A lone histidine, set on a strand among hydrophobic side chains, marks the site considered here on a BrnT family toxin from Hyphomicrobiales. The site also takes in an exposed loop and the acidic C-terminal end of the sequence shown. The binder is a nanobody, numbered sequentially rather than by an antibody scheme. All structures and binding effects are model predictions, and experiments might show otherwise.

Target: MAQRRRRTSRSTALAFETAARVFADPFVLIEQDRIEGGEQRWQALGSVDGLAILLVAHTVYEVIRIISARKADPRERRRYEEEL

Starting nanobody: QVQLQESGGGLVMTGGSLRLSCAVSGRTSYLSGAAWFRQAPGKEREFVSGMSYSDDKTYSADSVKDRFTISRDKTKNTVYLQMNSLKPEDTAVYYCAAKRNPYLTDYSDESNYAYWGQGTQVTVSS

The predicted pose of the binder on its target:
């Protein structure tokens, strides 16, 4: 599966290259978010290299397209850890 | 948090059949697939057969593709491996594995599986 990335701006935003690695996490949590403009949006809550847990909003048609990425907040981190 | 427990292993003569079962419990709604791997003494663990839960498509190693069939019973949360025409070289510990991440599409790659059972011994005698 190929991934398209777009750079985000702000102190909590992450480079999409780093964010894309969340999709290799065998323990990733993938959940539906919402339909916007006829497009299903998803959230991936996952780990990069065992060091950081990220929340990555994305869509999937033929390929994953990242919309945004940020560090998980403490509640999201606990949720990821509880579902391992 | 998913637990896997294999059963159905044992001793069988060459040419015989066995069906392995893998009981899957816990948070199973996040699973995207399952597979069987096996490891003979002194050898690396190897892929046997796997399936996608989204479309029930199956994948098998060339050495078993005409003899072994993976399947599941969704209502029982159980994955099966039907093994026919068994040979001594099929002797191994068989492991069930469950896959969570739906974006990891190589079913033969061990690192794509989040959860593993403890294994069940299959011994095929001549």
């Amino acid at each position: 599966m190929a991934q398209r990335r777009r750079r985000t701006s702000r102190s909590t935003a992450l480079a999409f290259e780093t964010a894309a690695r969340v999709f290799a996490d065998p323990f990733v949590l993938i959940e539906q978010d919402r339909i916007e403009g006829g497009e299903q949006r998803w959230q991936a809550l996952g780990s990069v290299d065992g060091l950081a847990i990220l929340l990555v909003a994305h869509t999937v048609y033929e390929v994953i397209r990242i919309i945004s990425a940020r560090k998980a907040d403490p509640r999201e981190r606990r949720r990821y850890e509880e579902e391992l | 948090q998913v637990q896997l427990q294999e059963s159905g292993g044992g001793l069988v003569m060459t040419g015989g059949s066995l069906r392995l079962s893998c009981a899957v419990s816990g948070r199973t709604s996040y699973l995207s697939g399952a597979a069987w791997f096996r490891q003979a003494p002194g050898k690396e663990r190897e892929f046997v057969s796997g399936m996608s839960y989204s479309d029930d498509k199956t994948y098998s190693a060339d050495s078993v593709k005409d003899r072994f069939t993976i399947s599941r019973d969704k209502t029982k949360n159980t994955v099966y491996l039907q093994m026919n025409s068994l040979k001594p070289e099929d002797t191994a510990v068989y492991y069930c594995a469950a896959k969570r991440n739906p974006y990891l599409t190589d079913y033969s790659d061990e690192s794509n599986y989040a959860y593993w059972g403890q294994g069940t011994q299959v011994t095929v005698s001549s």

In the starting model, CDR3 supplies most of the interface. Binder Tyr103 lies against target Phe23, Ile30, His58, Val60 and Ile64 and hydrogen-bonds to the histidine. Binder Asn101 hydrogen-bonds to the backbone of target Phe23 and Asp25, while binder Arg27, Tyr30, Arg100 and Tyr115 gather around target Glu83. Each candidate is built on and compared with the template, the best design up to that point.

The first candidate modifies the binder through Tyr103Lys and Tyr115Glu, both in CDR3, and its predicted affinity falls. Lys103 retains contact with target Phe23 and Ile64 but loses Ile30, Val60 and the bond to His58. Glu115 only grazes target Glu83, whereas the tyrosine bonded to its backbone and rested on Phe27 and Leu84. Charge plausibly suits neither location, although the two effects cannot be separated.

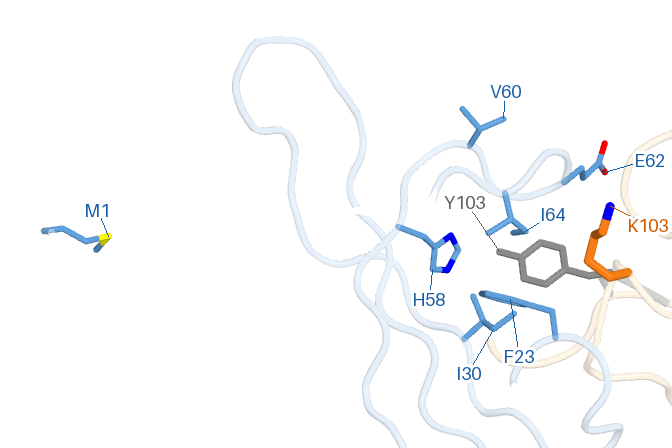
Tyr103Lys near target Phe23, His58 and Ile64, with the old side chain gray, the new one orange and target residues blue. Here and below, any dashes link polar atoms that lie close in one sampled model; the text counts only contacts that most of the models share.

For Asn101Asp, Tyr103Met, Leu104Arg and Tyr115Asp together, the binding outlook is strongly negative. No reliable complex is obtained, so only the former contacts can be discussed. These CDR3 substitutions disturb the backbone bonds of Asn101, both aromatic contacts and the packing of Leu104 on target Ala24, and no single one can be blamed.

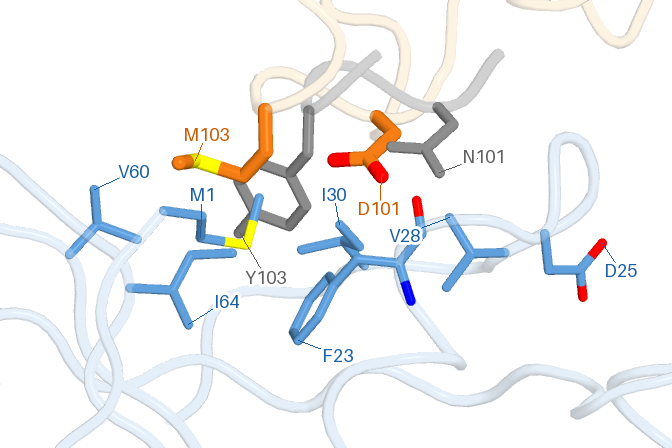
Tyr103Met and Asn101Asp near target Phe23, Asp25, Val28 and Ile30.

Evaluated alone, Tyr103Glu is predicted to bind far more weakly than the template. The model cannot place this binder with confidence. A carboxylate is costly to strip of water, and it is probably a poor replacement for a ring lying among target Phe23, Ile30, Val60 and Ile64.

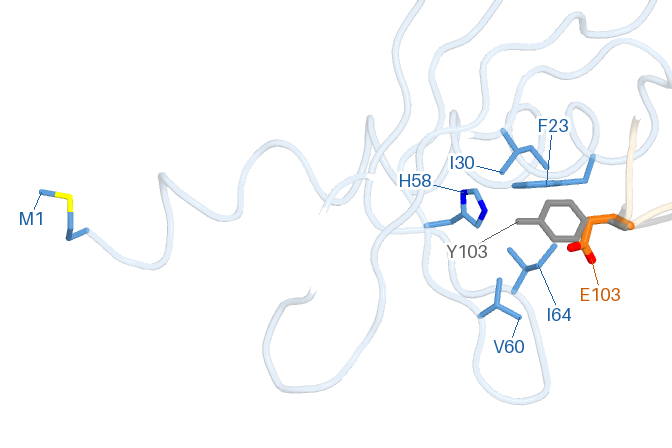
Tyr103Glu near target Phe23, Ile30, His58 and Val60.

With Tyr115Ile, predicted affinity rises. The isoleucine makes no persistent contact, giving up those of the tyrosine with target Phe27, Glu83 and Leu84. Elsewhere, binder Tyr30 gains packing and a hydrogen bond with target Glu31, and binder Arg100 settles against target Val28. The benefit may therefore be indirect, but the contacts do not establish its cause. This candidate becomes the template.

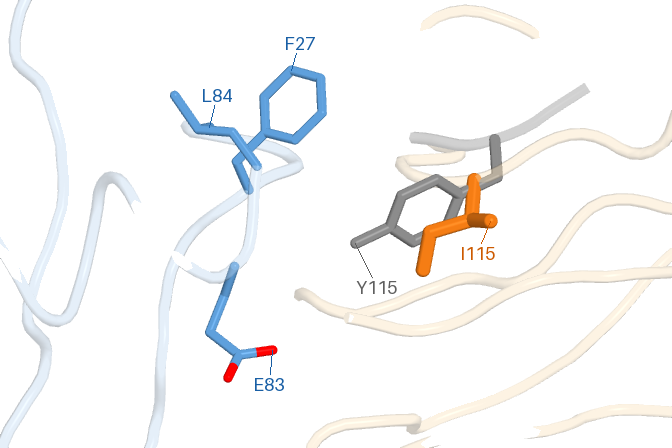
Tyr115Ile with target Phe27, Glu83 and Leu84.

The binding outlook for Asn101Leu is strongly negative, and no dependable pose emerges. Leucine is similar in size to asparagine and could in principle still lie against target Pro26 and Val28. It lacks the side-chain amide, however, which suggests that hydrogen bonding to the backbone of target Phe23 and Asp25 is what this position needs.

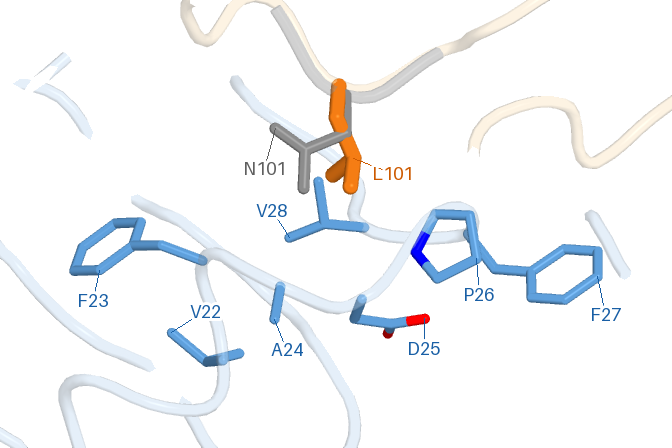
Asn101Leu, overlaid on the template pose, beside target Phe23, Asp25, Pro26 and Val28.

A candidate carrying Asp56Gly in CDR2 and Tyr103Phe is expected to bind more weakly than the template. Binder position 56 has no stable contact before or after. Phe103 keeps the packing of the tyrosine but cannot hydrogen-bond to target His58. The missing hydroxyl is a reasonable explanation, though an effect of glycine on CDR2 is not excluded.

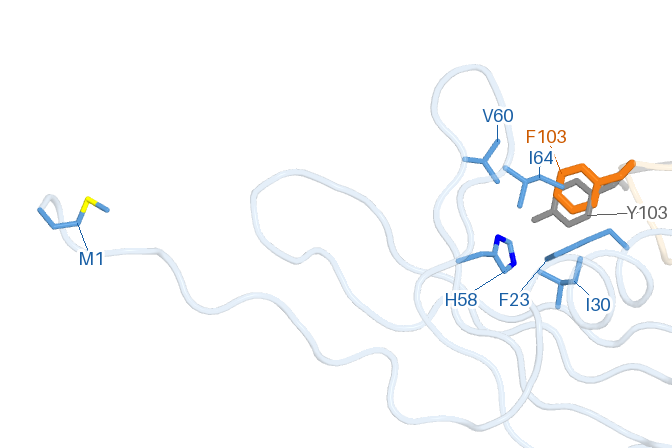
Tyr103Phe among target Phe23, Ile30, His58, Val60 and Ile64.

When CDR3 is modified through Asn101Thr, Pro102Gly, Asn112Phe and Ala114Ser, predicted affinity falls sharply. The pose is too uncertain to assign new contacts. Threonine removes the amide at 101, and glycine replaces a rigid proline that rested on target Ile30, possibly loosening the loop. Binder Asn112 and Ala114 had lain by target Pro26 and Phe27, respectively, and their share in the loss is unknown.

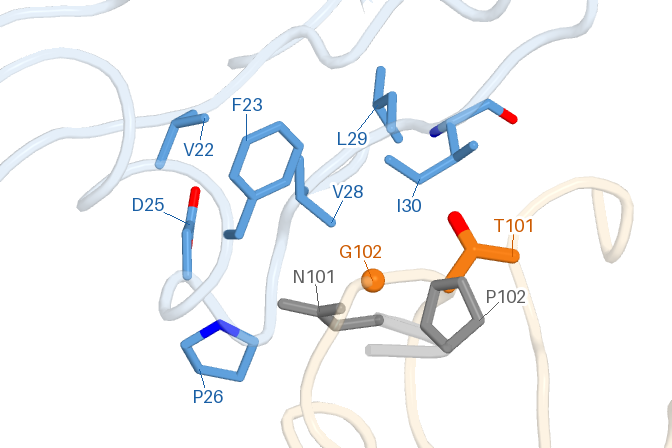
Asn101Thr and Pro102Gly, overlaid on the template pose, near target Phe23, Asp25 and Ile30.

Tyr30Leu in CDR1, combined with Arg100Gly, Tyr103Gln and Asn112Ser, also has a strongly negative binding outlook. No credible arrangement of the complex is found. Glutamine can form hydrogen bonds but offers no broad ring to the hydrophobic surface around target His58. The same candidate removes the tyrosine bonded to target Glu31 and the arginine spanning target Phe27 to Leu29, so the cause remains unresolved.

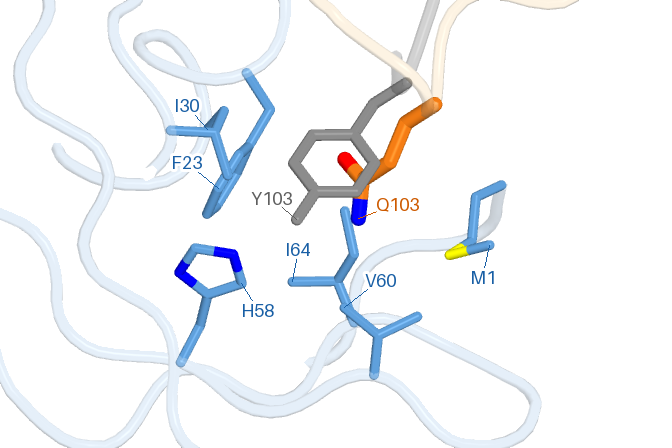
Tyr103Gln, overlaid on the template pose, near target Phe23, Ile30 and His58.

Evaluated together, Arg100Val and Ser111Thr in CDR3 are predicted to bind more strongly than the template. The arginine's hydrogen bonds to the backbone of target Phe27 and Glu83 disappear, and the valine instead lies against target Leu84. That terminal leucine also gains contact with binder Tyr30 and a backbone hydrogen bond with binder Val2. Thr111, like the serine, only brushes target Pro26. A smaller residue at 100 may let the target's tail sit closer, but neither substitution is tested alone. Both are carried forward.

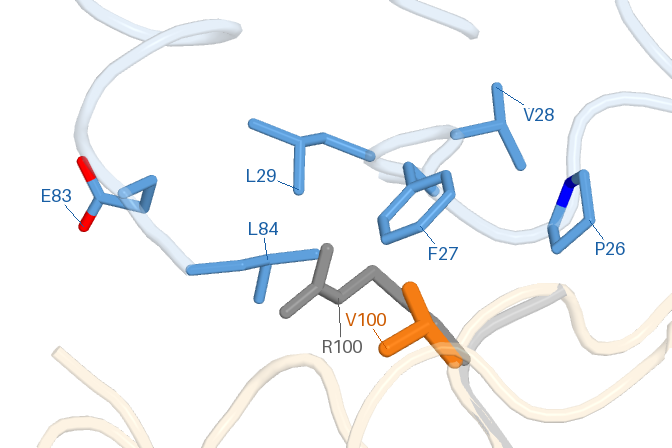
Arg100Val with target Phe27, Val28, Glu83 and Leu84.

Introducing Asn101Tyr lowers predicted affinity steeply and leaves the binder without a well-defined position. The asparagine fits closely against target Asp25, Pro26 and Val28. A bulky ring probably cannot occupy that space while reproducing the short-range bonds to the target backbone.

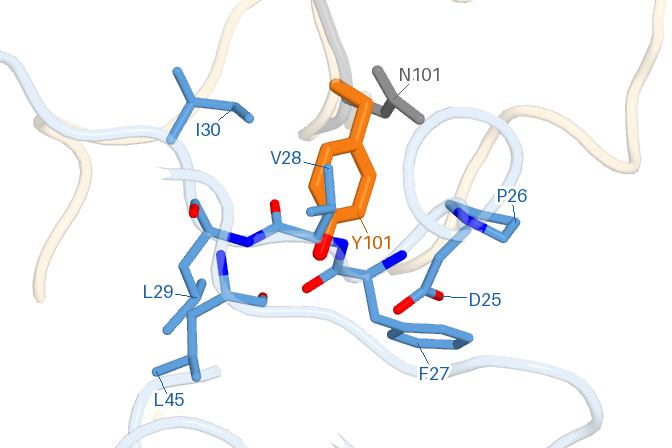
Asn101Tyr, overlaid on the template pose, beside target Asp25, Pro26 and Val28.

For Asn101Asp with Pro102Thr, the binding outlook is strongly negative, again without a trustworthy pose. Aspartate preserves the shape of asparagine, but its charged side chain cannot donate hydrogen bonds and would lie near target Asp25. This is consistent with a need for the amide, although losing the proline against target Ile30 may contribute.

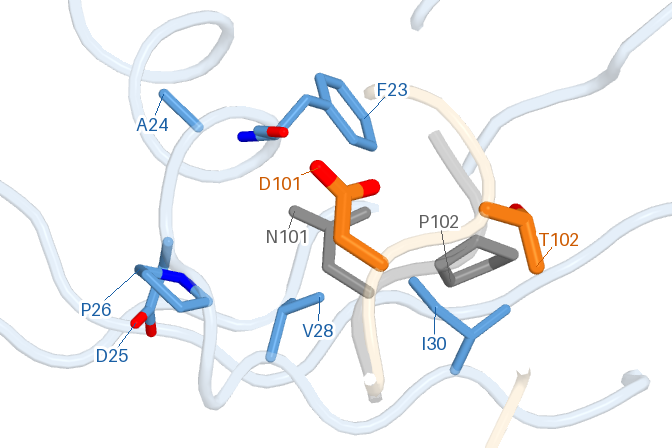
Asn101Asp and Pro102Thr, overlaid on the template pose, near target Phe23, Asp25 and Ile30.

The candidate with Val100Met and Tyr103Arg is expected to bind far more weakly than the template. Its placement is unreliable. Arginine has a flat end group, but it brings charge to the largely hydrophobic surface that held Tyr103. Methionine lengthens the side chain that met target Leu84, with an effect that cannot be isolated.

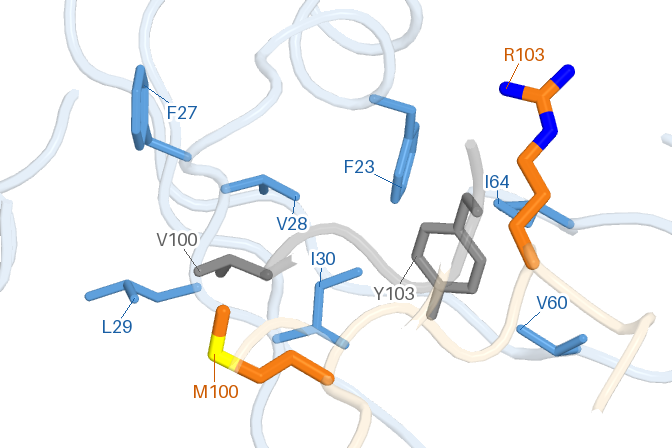
Tyr103Arg and Val100Met near target Phe23, Phe27, Ile30 and Val60.

Under Lys57Arg in CDR2, predicted affinity holds about steady. Neither side chain makes lasting contact with the target, and the positive charge is conserved. The template is retained.

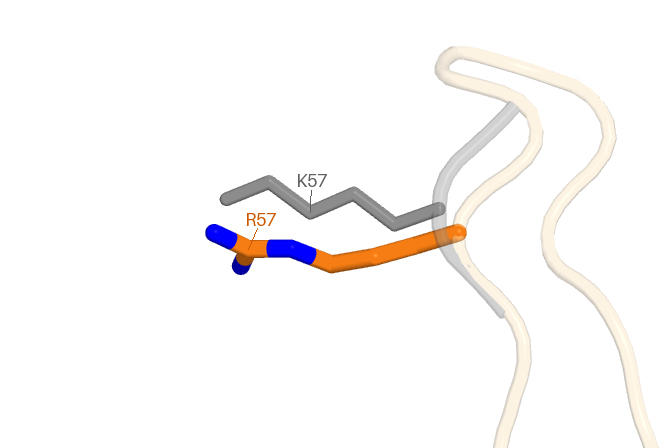
Lys57Arg, with no target residue close enough to be drawn.

Ser29Asp and Tyr30Leu in CDR1, together with Asn112Ser and Ile115Tyr in CDR3, have a positive binding outlook. Leu30 keeps contact with target Leu29 and Glu83 but gives up Glu31 and Leu84. The restored Tyr115 again lies on target Phe27 and bonds to the backbone of Glu83. Binder Gln1 gains hydrogen bonds to target Glu83 and Leu84, while binder Val2 and Val100 lose their hold on Leu84. Asp29 makes no steady contact, and Ser112 only skims target Pro26. The gain may come from this rearrangement around the target's tail, and the earlier advantage of isoleucine at 115 may depend on its neighbors. All four substitutions enter the template.

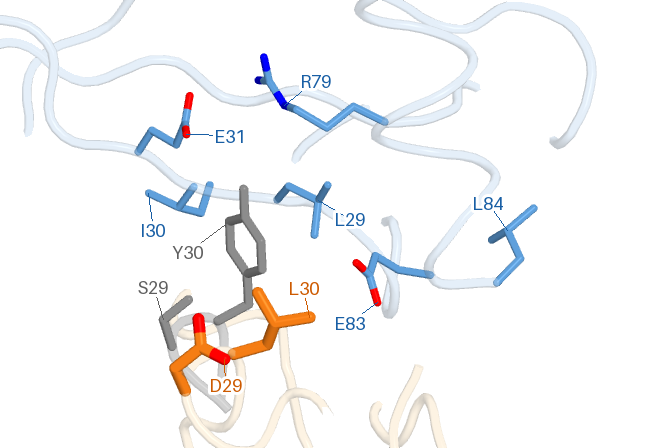
Tyr30Leu and Ser29Asp with target Leu29, Glu31, Glu83 and Leu84.

Evaluated as a set, Leu30Arg, Thr111Ser, Ser112Asp and Tyr115Asp are predicted to bind far more weakly than the template. Arg30 forms a salt bridge with target Glu31, but it also approaches the like charge of target Arg79 and loses contact with Glu83. Asp115 retains none of the tyrosine's contacts, and binder Gln1 loses part of its grip on the tail. Binder positions 111 and 112 remain marginal. The new salt bridge apparently cannot offset the other changes.

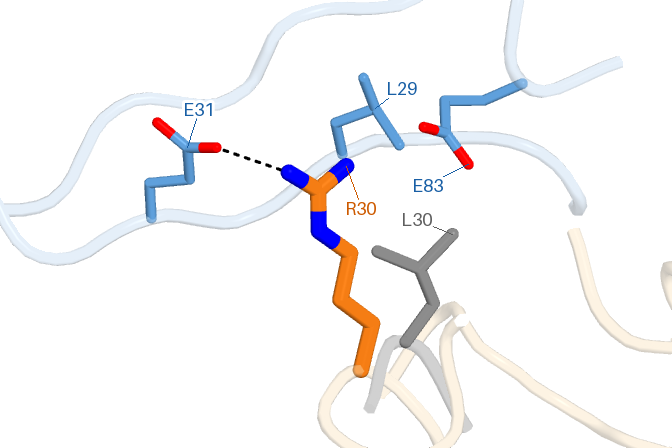
Leu30Arg with target Leu29, Glu31 and Glu83.

When the binder is modified through Tyr103Phe alone, its predicted affinity falls. The ring still meets target Phe23, Ile30, Val60 and Ile64, but contact with His58 is gone, as is that of binder Pro102 with target Ile30. This isolates the hydroxyl as a contributor, probably through its bond to the histidine. The loss is milder than with glutamate, suggesting that the ring provides much of the anchoring.

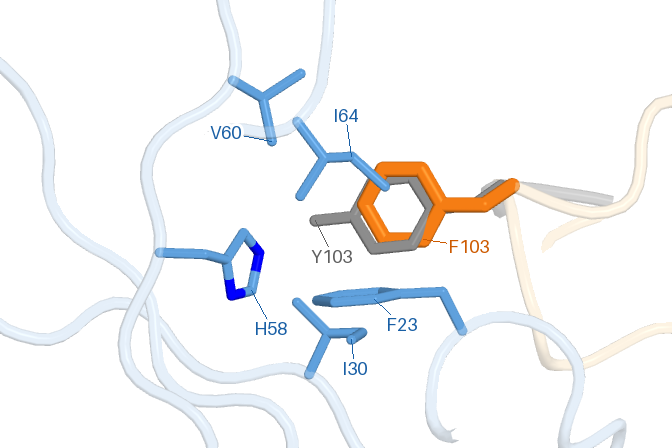
Tyr103Phe among target Phe23, Ile30, His58, Val60 and Ile64.

The best design overall is the template established by Ser29Asp, Tyr30Leu, Asn112Ser and Ile115Tyr. It also carries Arg100Val and Ser111Thr, and position 115 is back to its original tyrosine. Its interface is modelled with confidence, and it is predicted to bind far better than the starting nanobody.

Best design: QVQLQESGGGLVMTGGSLRLSCAVSGRTDLLSGAAWFRQAPGKEREFVSGMSYSDDKTYSADSVKDRFTISRDKTKNTVYLQMNSLKPEDTAVYYCAAKVNPYLTDYSDETSYAYWGQGTQVTVSS

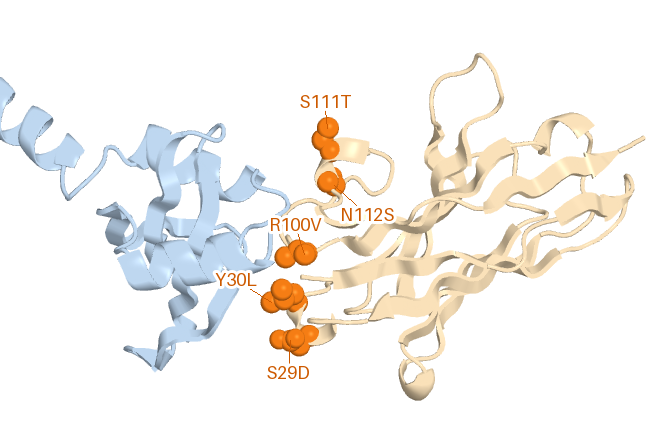
The whole final complex, with the target pale blue, the binder pale orange and side chains that differ from the start as orange spheres.

Against this target, the predictions favor a conserved CDR3 core. Binder position 103 calls for tyrosine, with a ring for the hydrophobic surface of target Phe23, Ile30, Val60 and Ile64 and a hydroxyl for His58. Position 101 calls for asparagine, a compact neutral amide that bonds to the backbone of target Phe23 and Asp25. Every candidate replacing either residue fares worse. Binder Pro102 and Leu104 add packing on target Ile30 and Ala24 and are reasonably kept, though neither is tested alone.

The gains arise outside this core, apparently around the target's C-terminus, which binder Gln1 and the salt bridge from binder Arg27 to target Glu83 help to hold. There the predictions favor valine at binder position 100, leucine at 30, and tyrosine or isoleucine at 115 according to context, with the first two supported only in combination. They argue against charge at 103 and against a bulky or purely hydrophobic residue at 101. More tentatively, they also disfavor acidic residues at 101 and 115, and arginine at 30, where it comes close to target Arg79.